The target was an NTF2-related export protein from Protostomia, possibly a single domain of it, and the binder was a 79-residue minibinder. All structures and binding outcomes here were computed, not measured.

Target sequence: MNPNFQNIGTAFTTAYYQAFDSCANGDERGVKISQFYHPDALLIFEDDQKQGKEAICEKIRSLPFQQVQHVITKTDCQPTLDGGVLIMVLGQLQADQDKPLGFSHVFQLRPEAGGTFFIMHEIFRLAVFNFAA

Starting design: GKSKKEKEKEKEKKRQKYIKKAKELLEKMEKAKTKKERDELYHKFIFLKFEFLALFGENVMDYLDEEYKEIFEKALKEQ

A model of the two together, with the target as the first chain:
């Protein structure tokens, strides 16, 4: 297990949303954010499932907003057996001028040669309670 | 409008700025007198590595001489 998991997880989380939120449009976002993904990464985005870095990049590029801001309320990190990091994020986001929405976001980072980490697994969910009724 | 050549020149200038910042962080880390200061600089360096990856698709460590890599490895072992 990587004893440095907390630094890696928190630094990644900060860098990820800074990169995500600094983009002017979906095309820029897709290119920049794609750099964080392993070629074989898996994404669950609500009920949409994507396999592979290119499919994930297209999903990010096609998100129905130009600007977004994430505000993080909690980040939890755990080391994984492969020397990676499991990350759970809770927060709120505002897409364009829409009302803010709560979200939860899970990343599993894997180490690669040269000491770089890439997203291997990702789950994103808006925190909505429509099914609670 | 900027040409493709001008955009690549600006990108290279930006890459060199980040490499310089990476070296500066490691130099400060080597000179730091307290563990708290070294830990804060270490975190900033890890963050810079992810920034560099997002901007360039590259590992900033590949641009550093062995003396800088040794500073990083020493700090890593301290964590």
């Amino acid at each position: 297990m990587n004893p440095n998991f907390q630094n890696i997880g928190t630094a990644f989380t900060t860098a990820y949303y800074q990169a995500f939120d600094s983009c002017a449009n979906g095309d820029e976002r897709g290119v920049k954010i794609s750099q964080f993904y392993h070629p074989d990464a898996l994404l669950i985005f609500e009920d949409d499932q994507k396999q592979g870095k290119e499919a994930i990049c297209e999903k990010i590029r096609s998100l129905p907003f130009q600007q977004v801001q994430h505000v993080i309320t909690k980040t939890d990190c755990q080391p994984t057996l492969d020397g990676g990091v499991l990350i759970m994020v809770l927060g709120q986001l505002q897409a364009d001028q829409d009302k803010p929405l709560g979200f939860s976001h899970v990343f599993q980072l894997r180490p690669e040669a040269g000491g770089t980490f890439f997203i291997m697994h990702e789950i994103f969910r808006l925190a909505v309670f429509n099914f609670a009724a | 409008g900027k040409s493709k050549k001008e955009k690549e020149k600006e990108k290279e200038k930006k890459r060199q700025k980040y490499i310089k910042k990476a070296k500066e962080l490691l130099e400060k880390m080597e000179k730091a007198k307290t563990k708290k200061e070294r830990d804060e600089l270490y975190h900033k360096f890890i963050f810079l590595k992810f920034e560099f990856l997002a901007l360039f698709g590259e590992n900033v460590m590949d641009y550093l001489d062995e003396e800088y890599k040794e500073i990083f490895e020493k700090a890593l072992k301290e964590q």

The binder lay with its second helix across the target's helices and an adjoining strand. At the centre, binder F50 nestled among target I8, A11, F12, A15, F36 and F117, flanked by binder I46, F47, L53 and A54. Around them, binder Y42, H43, K49, E51, N59 and Q79 made hydrogen bonds. Each step was compared with the template, the best design so far.

## Step 1: E51L

There was reason to expect that E51L made binding much weaker. In helix 2, E51 had hydrogen-bonded to target Q18, which leucine cannot do. The variant had no reliable placement, so the cause remained uncertain.

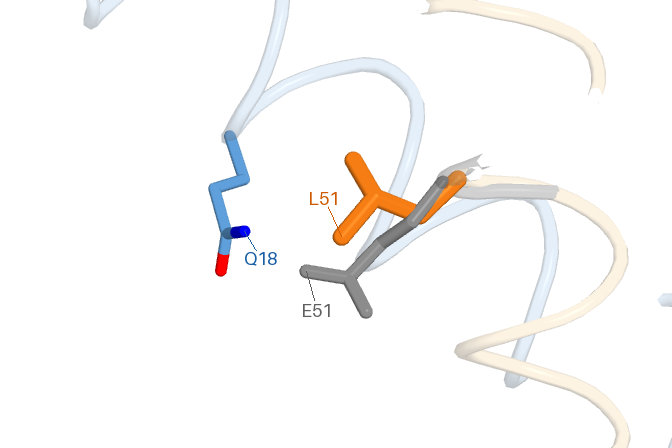
E51L overlaid on the earlier pose near target Q18, with the old side chain gray, the new one orange and target residues blue. Each close-up shows one of several predicted models, with close polar atoms joined by dashes; the discussion ignores those that don't recur across predictions.

## Step 2: A75V

With A75V, predicted binding moved upward. Neither residue at this helix 3 position kept steady contact with the target, so the effect was probably indirect. Binder H43 gained a hydrogen bond to target T10 and binder I46 reached target I8, while the bonds from binder Y42 to N4 and Q79 to N7 disappeared. A75V entered the template.

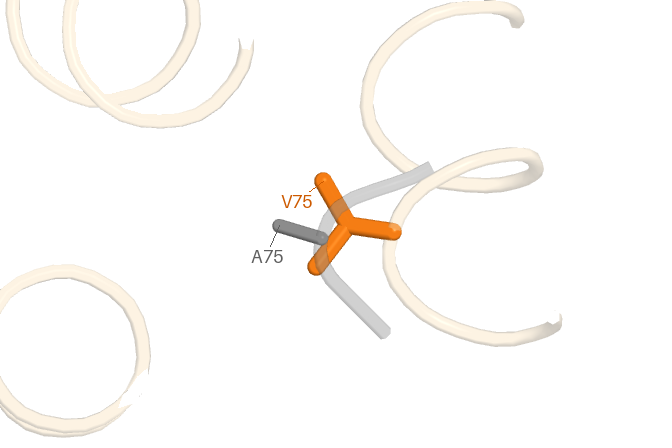
A75V, with no target residue close enough to be drawn.

## Step 3: L76F

The L76F change compromised predicted affinity. In helix 3, L76 had only grazed target N4. Phenylalanine lay against target N2 and N4, its backbone hydrogen-bonded to N4, and binder Y42 regained its bond to N4. These added contacts did not explain the decline, and L76 stayed.

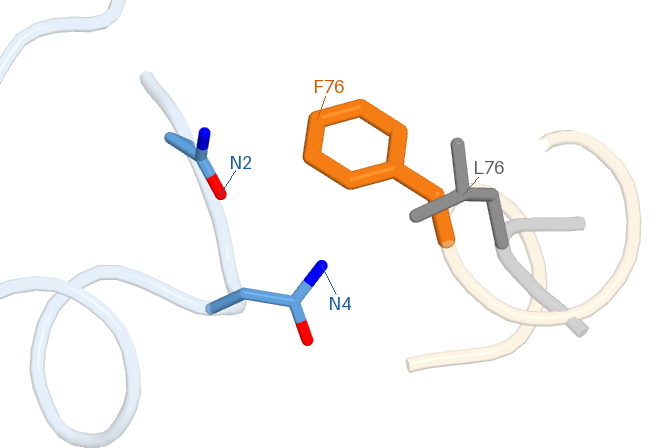
L76F beside target N2 and N4.

## Step 4: F47Y

F47Y was expected to make binding neither appreciably stronger nor weaker. The helix 2 ring still covered target T14 and A15 but left A11. Binder E51 lost its hydrogen bond to target Q18, suggesting that this bond alone did not explain step 1. The template kept F47.

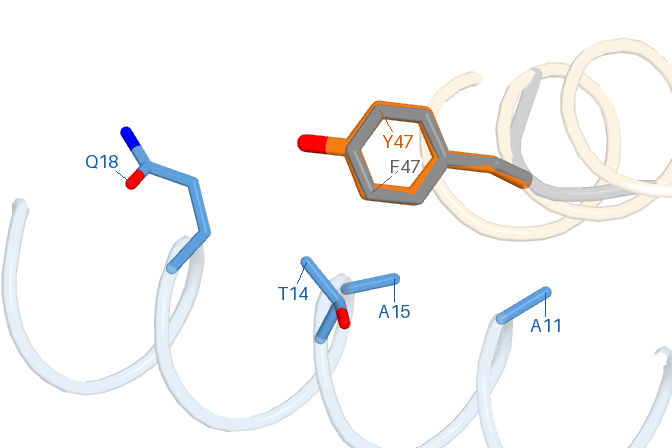
F47Y with target A11, T14, A15 and Q18.

## Step 5: G57N

For G57N, the predicted direction was steeply downward. The glycine, in the loop after helix 2, had brushed target Q35, and asparagine pressed against it. The loop may have needed glycine's small size or backbone freedom more than extra contact.

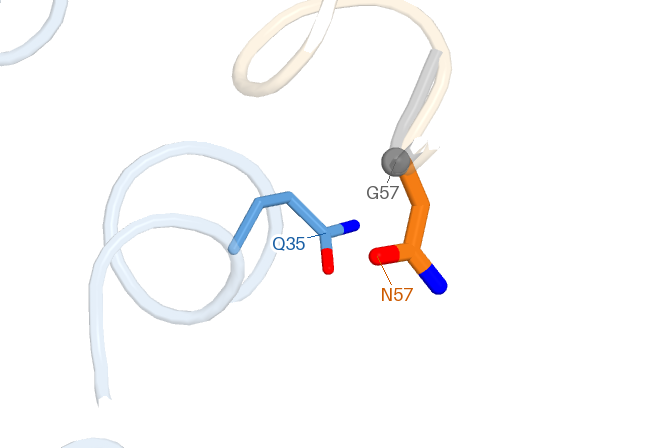
G57N next to target Q35.

## Step 6: L53G

The L53G change severely compromised modelled affinity. L53 had rested against target Q35, F36 and F118, and the variant found no dependable pose. Glycine probably emptied a hydrophobic contact and may also have loosened helix 2.

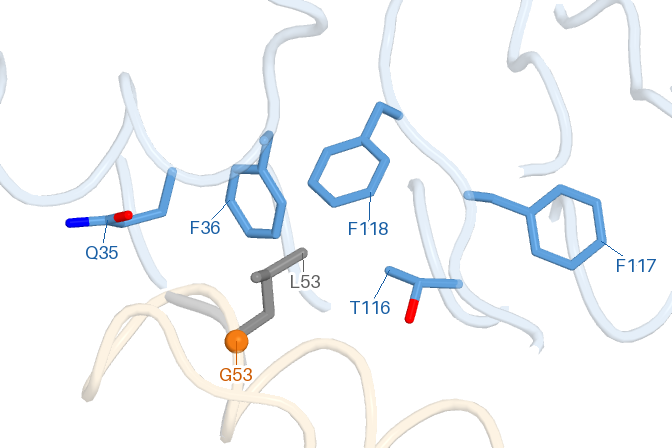
L53G overlaid on the earlier pose, with target Q35, F36 and T116 to F118.

## Step 7: F50Y+L76Y

There was reason to expect far weaker binding from F50Y+L76Y. Binder Y50 hydrogen-bonded to the backbone of target F117 but lost phenylalanine's contacts with I8 and A11. Binder Y76 bonded to target N2 and leaned on N4. Elsewhere, binder I46 left target I8, and binder K49 lost its bond to target G115. This step alone could not apportion the blame.

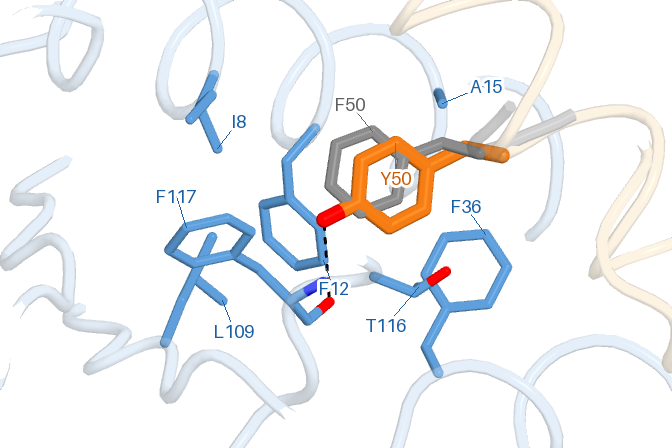
F50Y among target I8, F12, A15, F36, L109, T116 and F117.

## Step 8: H43M

H43M sent predicted binding sharply downward. In helix 2, histidine had touched target N7 and A11 and hydrogen-bonded to T10. Methionine instead met N4, N7 and I8, and the pose shifted. Despite new contacts elsewhere, binder I46 lost target I8 and A11, and binder Y42 lost N7. A hydrophobic side chain may have suited this polar edge poorly.

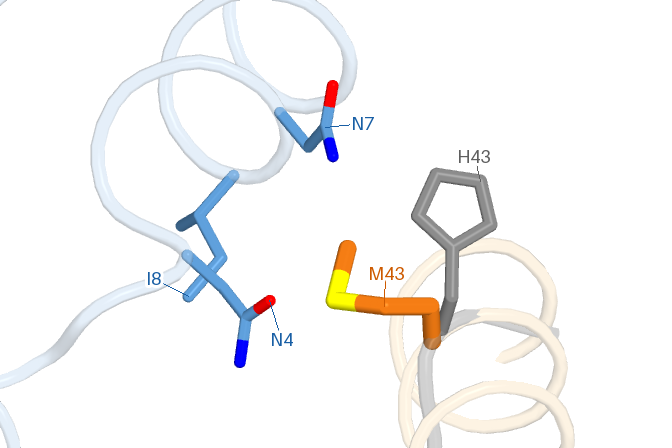
H43M near target N4, N7 and I8, with the old binder overlaid on the new pose.

## Step 9: A54N

The A54N change greatly reduced predicted affinity, leaving no trustworthy pose. The alanine's methyl group, on helix 2, had sat against target F36. A larger, polar amide probably fitted badly against that ring.

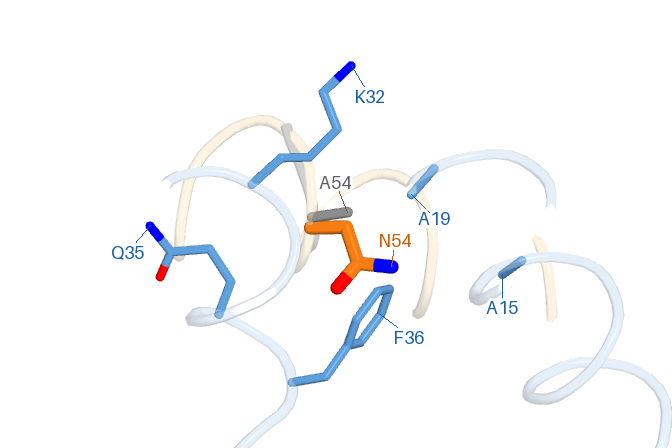
A54N overlaid on the earlier pose, with target A15, A19, K32, Q35 and F36.

## Step 10: F50R

F50R was expected to make binding much weaker. F50 had filled the central hydrophobic pocket, and with arginine the binder could not be placed reliably. Burying a long, charged side chain there was probably costly.

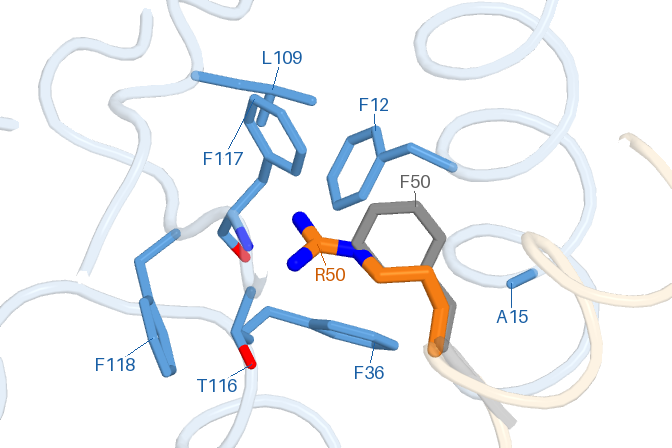
F50R overlaid on the earlier pose, with target residues including F12, F36 and F117.

## Step 11: F50E

With F50E, computed binding went far downward, again without a settled pose. Glutamate offered a carboxylate where a ring had met target F12, F36 and F117. The pocket appeared to reject either charge.

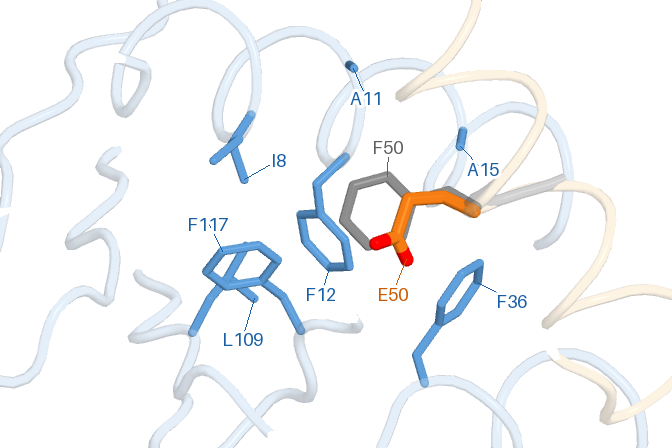
F50E overlaid on the earlier pose, with target residues including I8, F12, F36 and F117.

## Step 12: F50Y

The F50Y change alone badly compromised predicted affinity, enough to account for step 7. Tyrosine again bonded to the backbone of target F117 and gave up I8 and A11. Binder I46 lost target I8, and binder L53 lost target F36. Accommodating the hydroxyl apparently disturbed more packing than its hydrogen bond repaid.

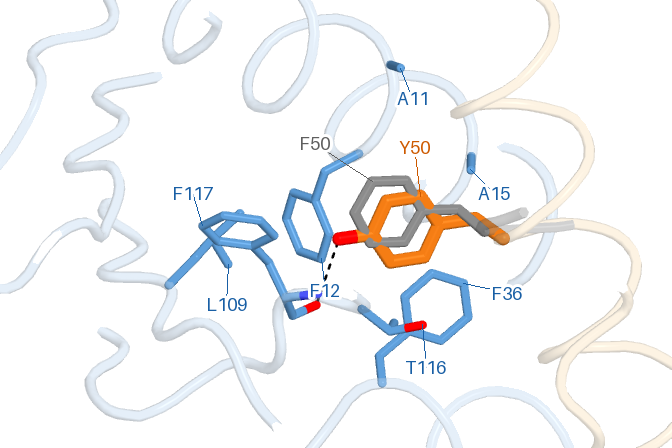
F50Y with target A11, F12, A15, F36, L109, T116 and F117.

## Step 13: E51N+A54Y

There was reason to expect that E51N+A54Y weakened binding greatly. Binder N51 lacked the bond to target Q18 and only skimmed A15. Binder Y54 kept alanine's contact with target F36, added A19 and K32, and hydrogen-bonded to the A19 backbone. Crowding at 54 was plausible, but the two changes could not be separated.

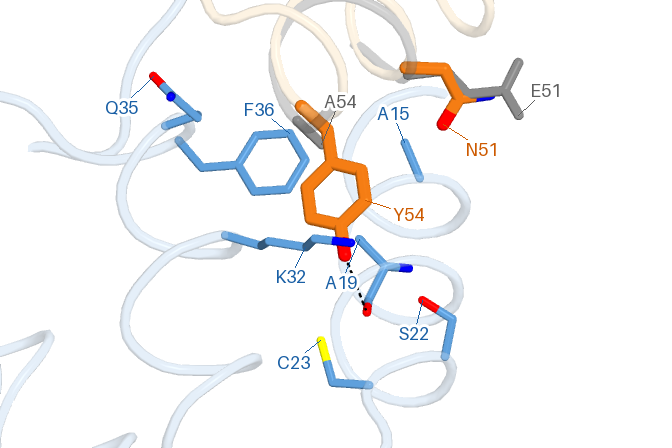
E51N+A54Y with target residues including A15, A19, K32 and F36.

## Step 14: G57Q

For G57Q, predicted binding fell steeply. Glycine's light touch on target Q35 gave way to an uncertain pose. As with asparagine, the loop seemed to tolerate an added side chain poorly.

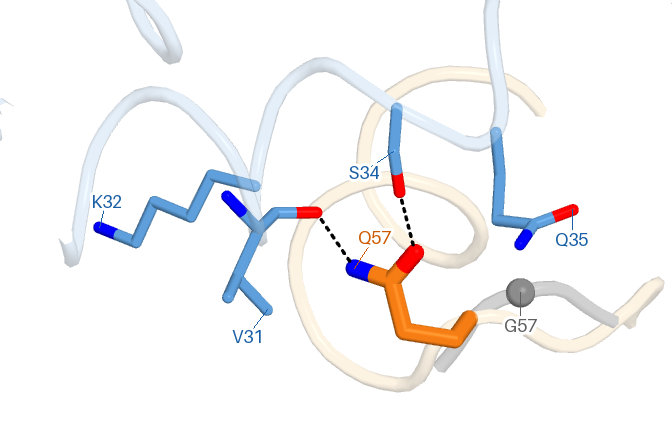
G57Q near target V31, K32, S34 and Q35.

## Step 15: H43E+F47Y

The H43E+F47Y pair boosted predicted affinity. Binder E43 lay against target N7 and T10, without histidine's hydrogen bond or its A11 contact. Binder Y47 covered target A11, T14 and A15, as phenylalanine had, and binder E51 lost its bond to Q18. Since F47Y alone had been neutral, H43E probably supplied the gain, by itself or together with tyrosine. Glutamate may have suited the polar edge, though the contacts gave no clear reason. Both changes entered the template.

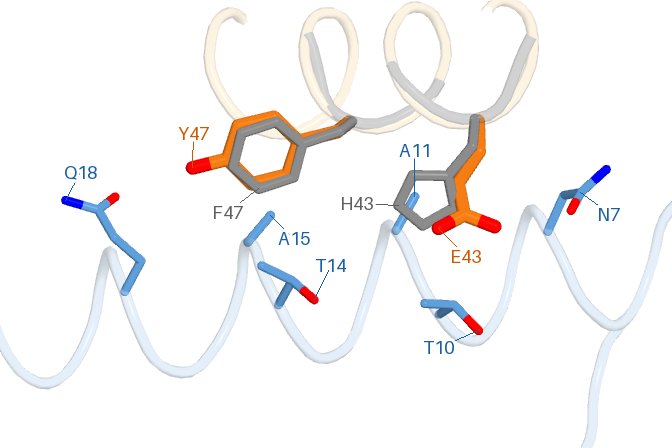
H43E+F47Y with target N7, T10, A11, T14, A15 and Q18.

## Step 16: F50W+N59Q

F50W+N59Q was expected to make binding far weaker, and it yielded no credible pose. Tryptophan may have overfilled the pocket that F50 had occupied. The longer glutamine may have disrupted the hydrogen bonds from binder loop residue N59 to target T116 and the G114 backbone. Neither change was tested alone.

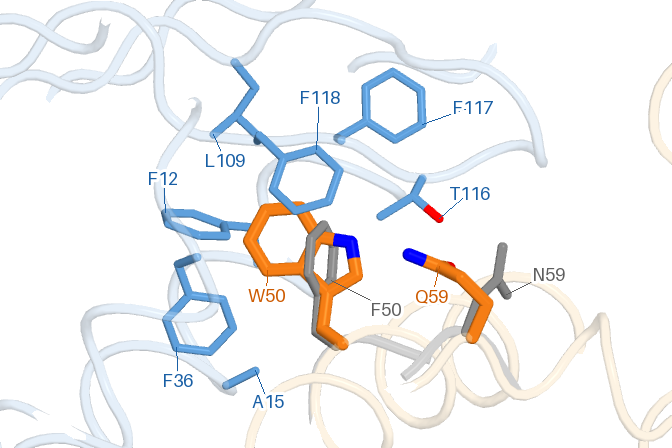
F50W+N59Q overlaid on the earlier pose, with target residues including F12, F36, T116 and F117.

## Step 17: Y42L

With Y42L, predicted binding moved upward. Tyrosine in helix 2 had rested on target N4 and N7, whereas leucine only grazed them, and binder I46 gained contact with N7. Removing the ring may have let the helix settle closer. Y42L entered the template.

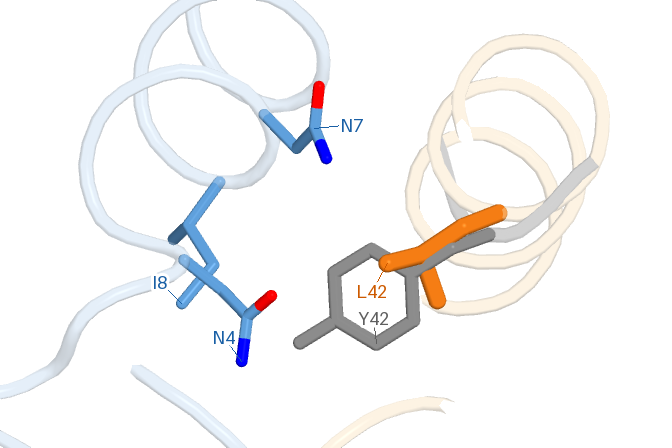
Y42L near target N4, N7 and I8.

## The final design

The best design carried Y42L+H43E+F47Y+A75V. It was predicted to bind far better than the start, with a confidently modelled interface that included a hydrogen bond from binder D39 to target N7.

Final sequence: GKSKKEKEKEKEKKRQKYIKKAKELLEKMEKAKTKKERDELLEKFIYLKFEFLALFGENVMDYLDEEYKEIFEKVLKEQ

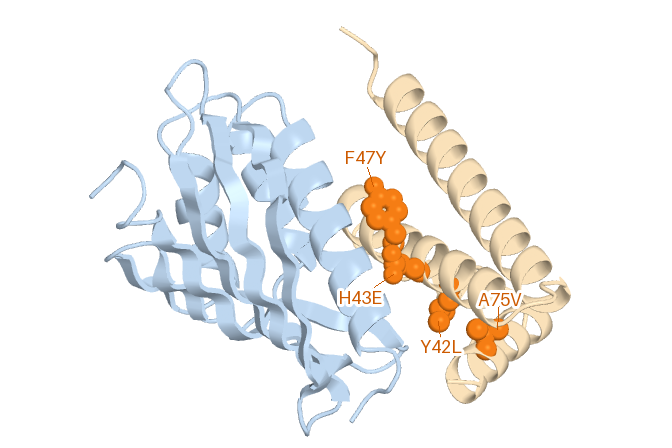
The final complex, with the target pale blue, the binder pale orange and side chains that differ from the start as orange spheres.

## What the target wanted

The predictions favored a snug hydrophobic centre on the binder: phenylalanine at 50 in the pocket lined by target F12, F36 and F117, leucine at 53 against Q35 and F118, and a small alanine at 54 against F36. Binder I46 covered target N7, I8 and A11, while either phenylalanine or tyrosine at 47 covered T14 and A15. Binder K49 and N59 held the target's G114 to T116 stretch through hydrogen bonds, though neither was varied alone.

Around that centre, the predictions favored leucine at 42, glutamate at 43 (tested alongside Y47), glycine at 57 and valine at 75, with E51 and L76 retained. They disfavored charge or a hydroxyl at 50, glycine at 53, methionine at 43, leucine at 51, and the larger side chains tried at 54, 57 and 76. Extra contacts and hydrogen bonds were no guarantee of better predicted binding, especially when the central packing was disturbed.